Interviewer: The target is a type II toxin-antitoxin system RelE/ParE family toxin from Lachnospiraceae: MMELKYTPKAKEDLQNVKYSILDTCGSEETAAKVLREITKTVRNLAVFPYMGIELVKTTGVLTDYRSLFCRHNYIFCRIEGNCILIIRILNEKQDYMRVLFGIKETEE

The starting design is a nanobody: QLQLVESGGGLVQAGGSMRLSCAASGSSSDYDMGWHRQAPGKQRELVAAILGDTTYYDDSVKGRFTISRDNTKNTVYLQMNSLKVEDTAVYYCARGDRYDPKNYYWGQGTQVTVSS

How does it sit on the toxin?

Designer: The model cannot place it reliably. Every structure and outcome here is computed rather than measured. Residues are numbered sequentially along each chain, not by an antibody scheme.

Interviewer: What does p.Tyr99Ser do in the binder's CDR3?

Designer: It is predicted to diminish binding. An aromatic ring gives way to a small polar group, but neither version has a settled pose, so contacts cannot explain why.

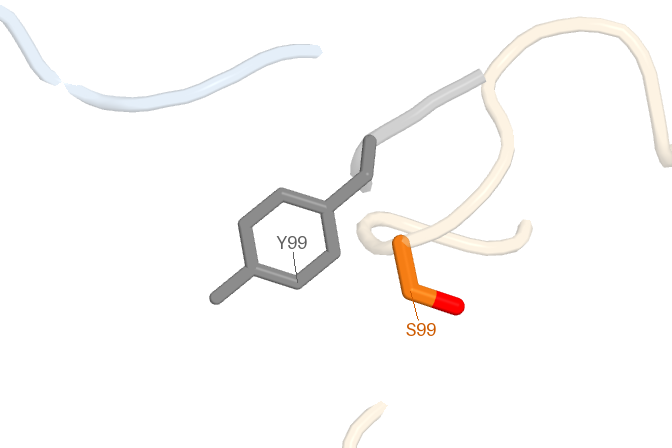
In p.Tyr99Ser, with the old binder overlaid on the new pose, the old side chain is gray and the new orange, while target residues, blue in close-ups, are too distant to appear. Dashes in these pictures mark polar contacts in a single prediction; only those that persist from model to model count as bonds in the text.

Interviewer: And p.Lys102His, in the same loop?

Designer: That candidate is inferior to the start by the score. Histidine is shorter than lysine and usually uncharged, and the placement stays uncertain.

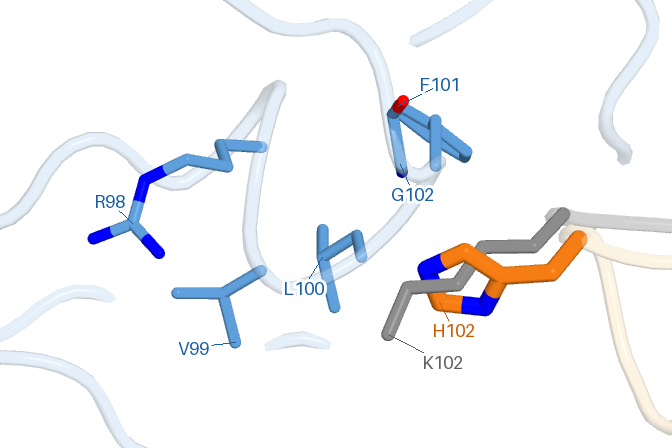
The p.Lys102His substitution appears with target residues Arg98 through Gly102.

Interviewer: How about p.Leu51Trp in CDR2?

Designer: It is less likely to bind than the start, by the model. The bulkier side chain brings no dependable pose to interpret.

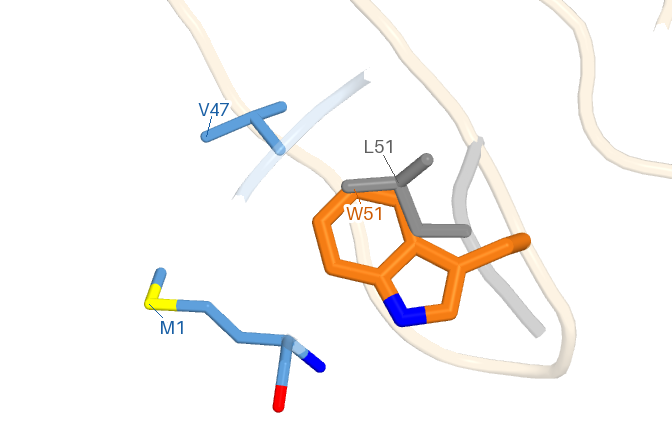
Target Met1 and Val47 accompany p.Leu51Trp, with the old binder overlaid on the new pose.

Interviewer: What comes of p.Asp32Glu in CDR1?

Designer: It is predicted to destabilize the complex. The acid grows by one carbon, but with the binder still unplaced, the cause is unclear.

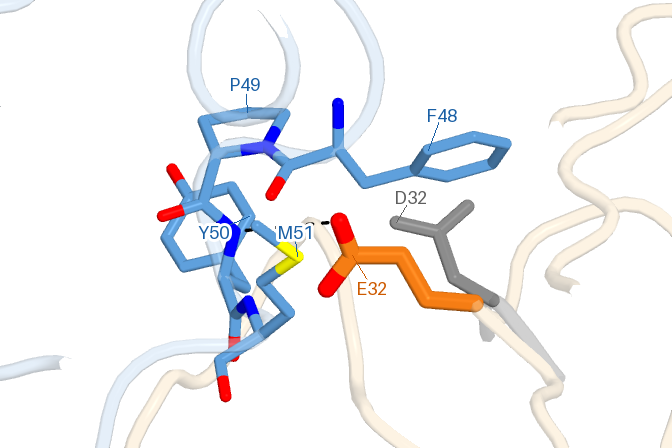
For p.Asp32Glu, the old binder is overlaid on the new pose beside target Phe48 through Met51.

Interviewer: Back in CDR3, what about p.Lys102Trp?

Designer: By the score, it is inferior to the start. A large ring replaces a flexible, charged chain, without yielding trustworthy contacts.

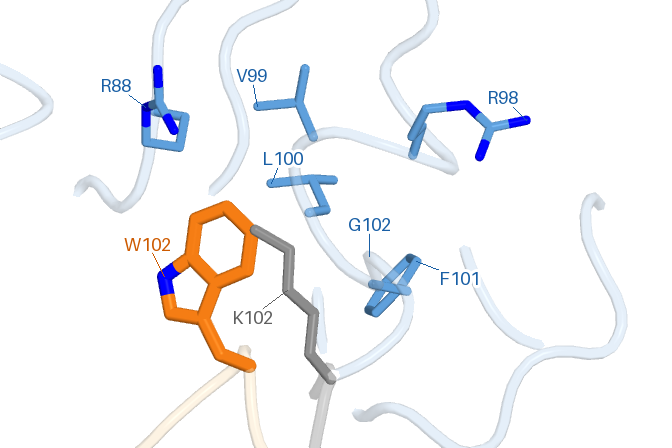
Here p.Lys102Trp is drawn with target Arg88 and Arg98 through Gly102.

Interviewer: And p.Tyr56Ala in CDR2?

Designer: Removing that ring is predicted to diminish binding. The pose remains unresolved, and the starting design is still the current lead.

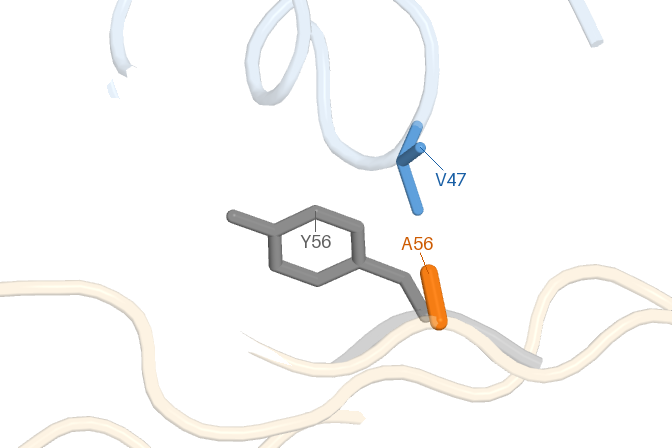
Target Val47 is shown with p.Tyr56Ala, the old binder overlaid on the new pose.

Interviewer: What happens with p.Met33Ser in CDR1?

Designer: The modelled interface improves, and this becomes the current lead. The binder now has a definite pose, with Ser33 just grazing Leu62 in a target loop. So faint a contact hardly explains the gain. Perhaps the smaller side chain lets neighbouring binder residues settle against the toxin.

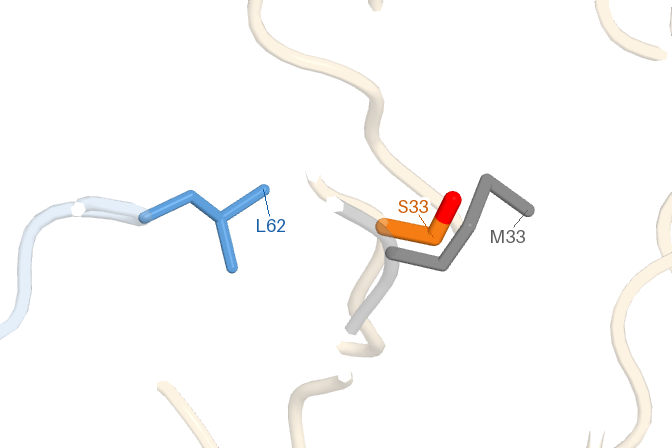
The p.Met33Ser substitution is shown beside target Leu62.

Interviewer: On that background, what does p.Tyr104Arg do in CDR3?

Designer: Predicted binding is essentially unchanged, so Tyr104 stays. The tyrosine rests against target Leu62, whereas arginine hydrogen-bonds to the backbone of target Phe101 and leans on Ile103. Elsewhere, binder Lys102 gains contact with target Leu100, while binder His36 leaves Leu62. The gains and losses may simply cancel.

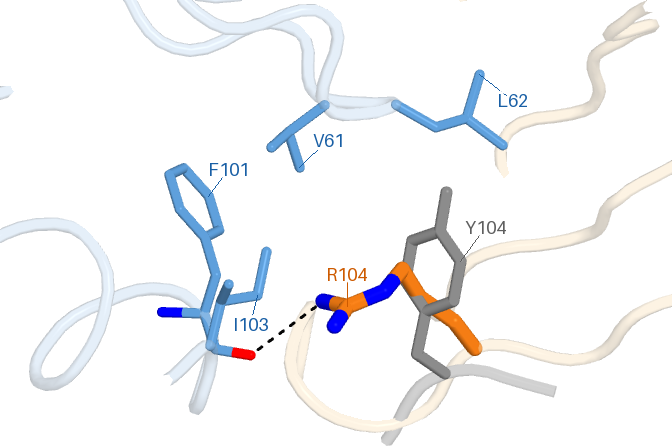
Target Val61, Leu62, Phe101 and Ile103 are drawn with p.Tyr104Arg.

Interviewer: How does p.Lys102Tyr fare?

Designer: The modelled interface deteriorates sharply. In the current lead, Lys102 hydrogen-bonds to the backbone of target Val99 and lies against Phe101 and Gly102, where a helix ends. With tyrosine, the pose is no longer reliable. Helix ends like this expose carbonyl oxygens, which may suit a flexible amine better than a rigid ring.

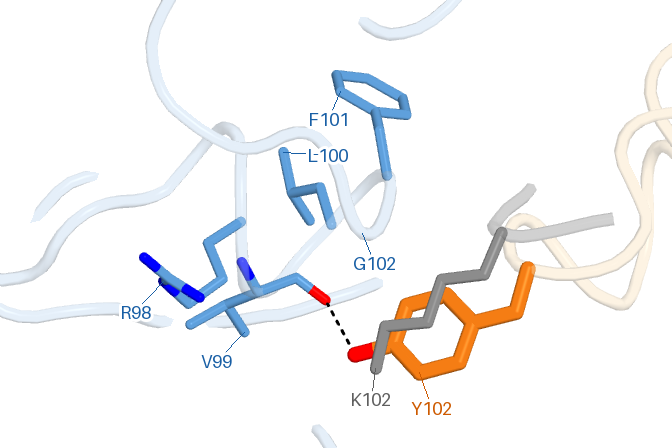
The view of p.Lys102Tyr includes target Arg98 through Gly102.

Interviewer: And p.Asp32Tyr in CDR1?

Designer: That candidate is far less likely to bind, by the model. Binder Asp32 sits near target Asp64, an apparently awkward pairing of negative charges, yet tyrosine leaves the binder without a convincing placement. Since glutamate also fares poorly in the starting design, a short side chain may matter here.

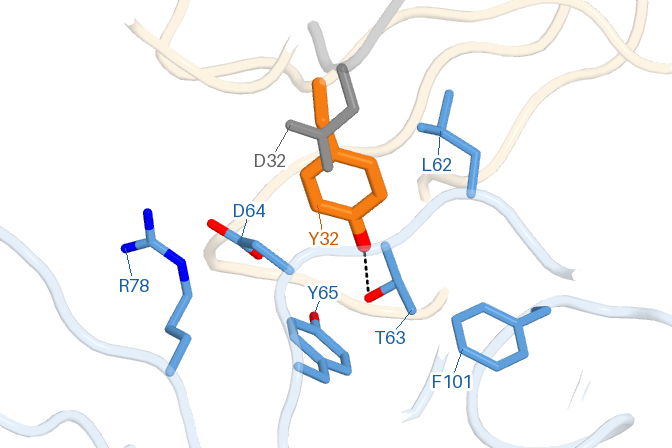
Around p.Asp32Tyr are target Leu62 through Tyr65, Arg78 and Phe101.

Interviewer: What about p.Asp53Tyr in CDR2?

Designer: It is superior by the score and joins Ser33 in the current lead. Neither aspartate nor tyrosine touches the target consistently, so the contacts leave this gain unexplained.

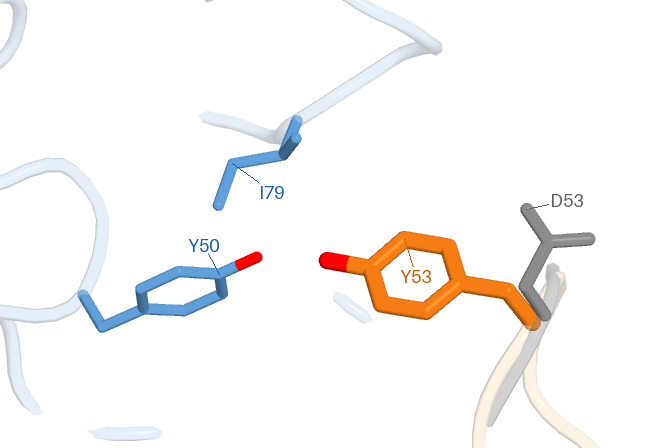
The p.Asp53Tyr substitution appears with target Tyr50 and Ile79.

Interviewer: Then p.Tyr53Glu, at the same position?

Designer: The two are about level by the score, and Tyr53 is retained. Glutamate also makes no lasting contact. Because it restores a negative charge at no clear cost, the previous gain is hard to attribute to either charge removal or the aromatic ring.

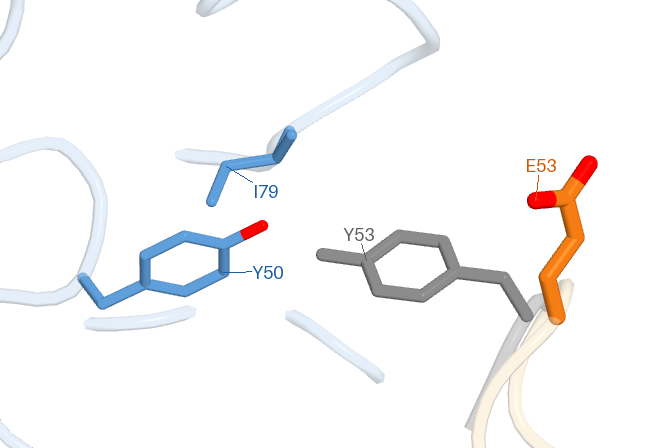
Target Tyr50 and Ile79 are shown with p.Tyr53Glu.

Interviewer: What does p.Arg98Leu do in the binder's CDR3?

Designer: It is predicted to destabilize the complex. Binder Arg98 forms a salt bridge with target Asp64. It also lies against target Arg78, despite their like charges, and makes a backbone hydrogen bond to it. Leucine keeps that packing but loses both polar links, which probably accounts for the decline. Binder Asp32, Tyr99 and Pro101 pick up contacts, while His36 and Leu51 come away from target Leu62.

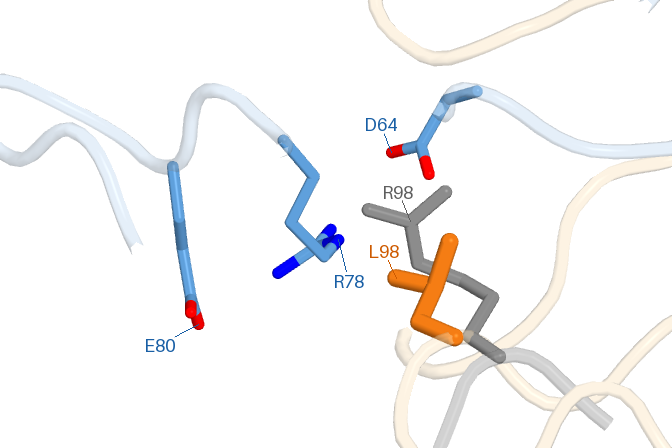
Here p.Arg98Leu is drawn with target Asp64, Arg78 and Glu80.

Interviewer: And p.Arg98Ala?

Designer: This is predicted to diminish binding greatly, so Arg98 stays. Alanine only brushes target Asp64, Tyr65 and Arg78. Binder Tyr99 and Pro101 gain packing against target Glu80 and Tyr65 respectively, and binder His36 loses its contact. Together, the leucine and alanine candidates suggest that both the polar links and the reach of arginine count.

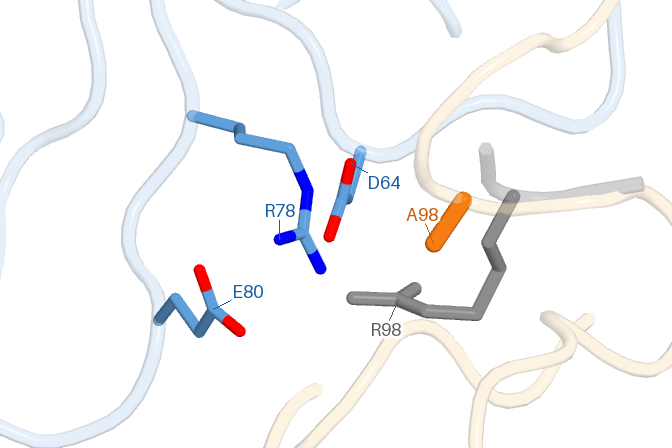
Target Asp64, Arg78 and Glu80 accompany p.Arg98Ala.

Interviewer: How does p.Tyr56Trp turn out in CDR2?

Designer: The modelled interface deteriorates. Binder Tyr56 rests on Val56 and Lys57 of a target helix, and tryptophan keeps only Val56. Binder Leu51 gains contact with target Asp64, while binder His36 loses target Leu62. The larger ring may fit this helical surface less well.

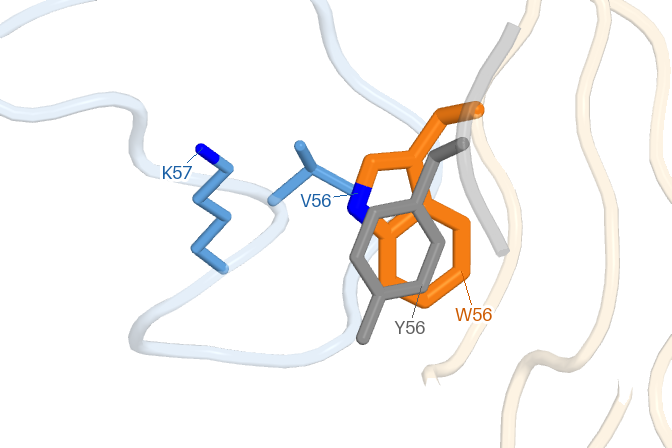
The p.Tyr56Trp substitution is shown with target Val56 and Lys57.

Interviewer: What comes of p.Gly96Arg in CDR3?

Designer: It is predicted to boost binding substantially, making this the current lead. Glycine scarcely reaches target Leu62. Arginine hydrogen-bonds to that residue's backbone and packs against both Leu62 and Phe101, plausibly because it pairs a long hydrocarbon stem with a polar tip. Binder Asp32 also gains a salt bridge with target Arg78. These gains appear to outweigh what is lost at Leu62: packing from binder His36 and a hydrogen bond from binder Tyr104.

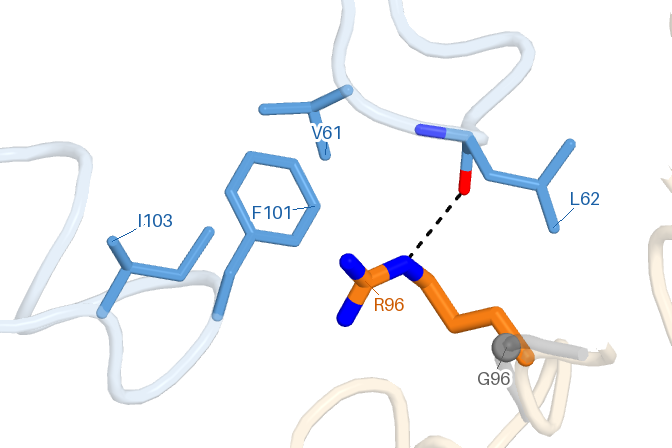
Around p.Gly96Arg are target Val61, Leu62, Phe101 and Ile103.

Interviewer: And p.Arg96Leu from there?

Designer: It is inferior to the current lead by the score. Leucine still contacts target Leu62 and Phe101, but its side chain cannot donate a hydrogen bond. Binder His36 and Tyr104 recover their contacts without making up the difference, which suggests that arginine's tip adds something beyond packing.

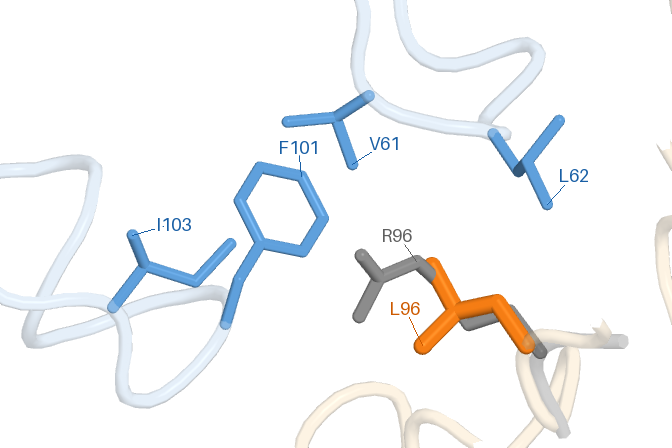
The view of p.Arg96Leu includes target Val61, Leu62, Phe101 and Ile103.

Interviewer: What about p.Lys102Gly?

Designer: By the model, that candidate is much less likely to bind. In the current lead, Lys102 lies against target Phe101 and Gly102, whereas glycine merely skims Phe101. The salt bridge from binder Asp32 to target Arg78 also disappears. Lost packing and a floppier CDR3 could both contribute.

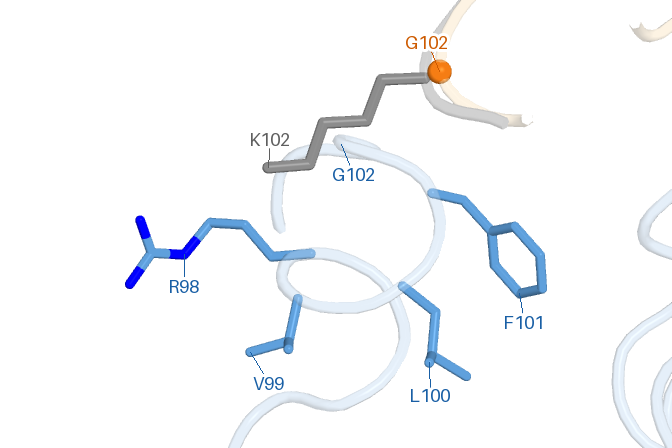
Target Arg98 through Gly102 are drawn with p.Lys102Gly.

Interviewer: Which design comes out best overall?

Designer: The one carrying p.Met33Ser/p.Asp53Tyr/p.Gly96Arg: QLQLVESGGGLVQAGGSMRLSCAASGSSSDYDSGWHRQAPGKQRELVAAILGYTTYYDDSVKGRFTISRDNTKNTVYLQMNSLKVEDTAVYYCARRDRYDPKNYYWGQGTQVTVSS

It is far superior to the start by the score, although confidence in its predicted interface is only moderate.

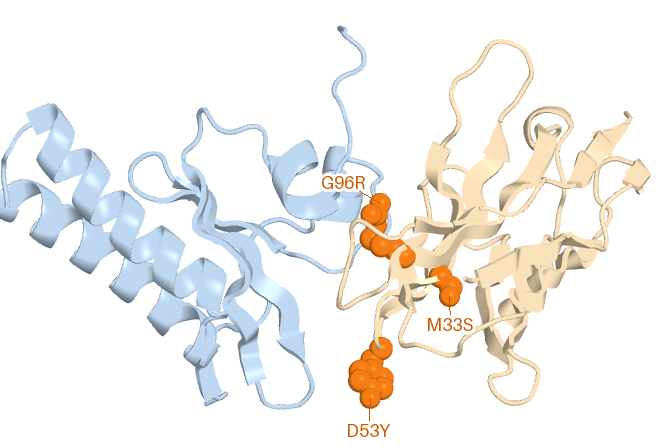
The whole final complex shows the target in pale blue and the binder in pale orange, with side chains that differ from the start as orange spheres.

Interviewer: So what does this target want from a binder?

Designer: The predictions favor long, positively charged CDR3 side chains that also provide packing. Binder Arg96 spans target Leu62 and Phe101, binder Arg98 pairs with target Asp64, and binder Lys102 covers target Phe101 and Gly102. A short acid at binder position 32 meets target Arg78. Around these, binder Tyr56 lies on target Val56 and Lys57, binder Leu51 on Val56 and the loop from Leu62 to Asp64, and framework Leu46 on target Gly60.

Serine is preferred to methionine at binder position 33, and tyrosine or glutamate serves at 53, though neither position makes much direct contact. The predictions argue against rings or glycine at 102, leucine or alanine at 98, glycine or leucine in place of arginine at 96, glutamate or tyrosine at 32, and alanine or tryptophan at 56. They also caution against replacing a residue just because a like charge is nearby: binder Asp32 and Arg98 each have such a neighbour, and each forms a salt bridge in the final model.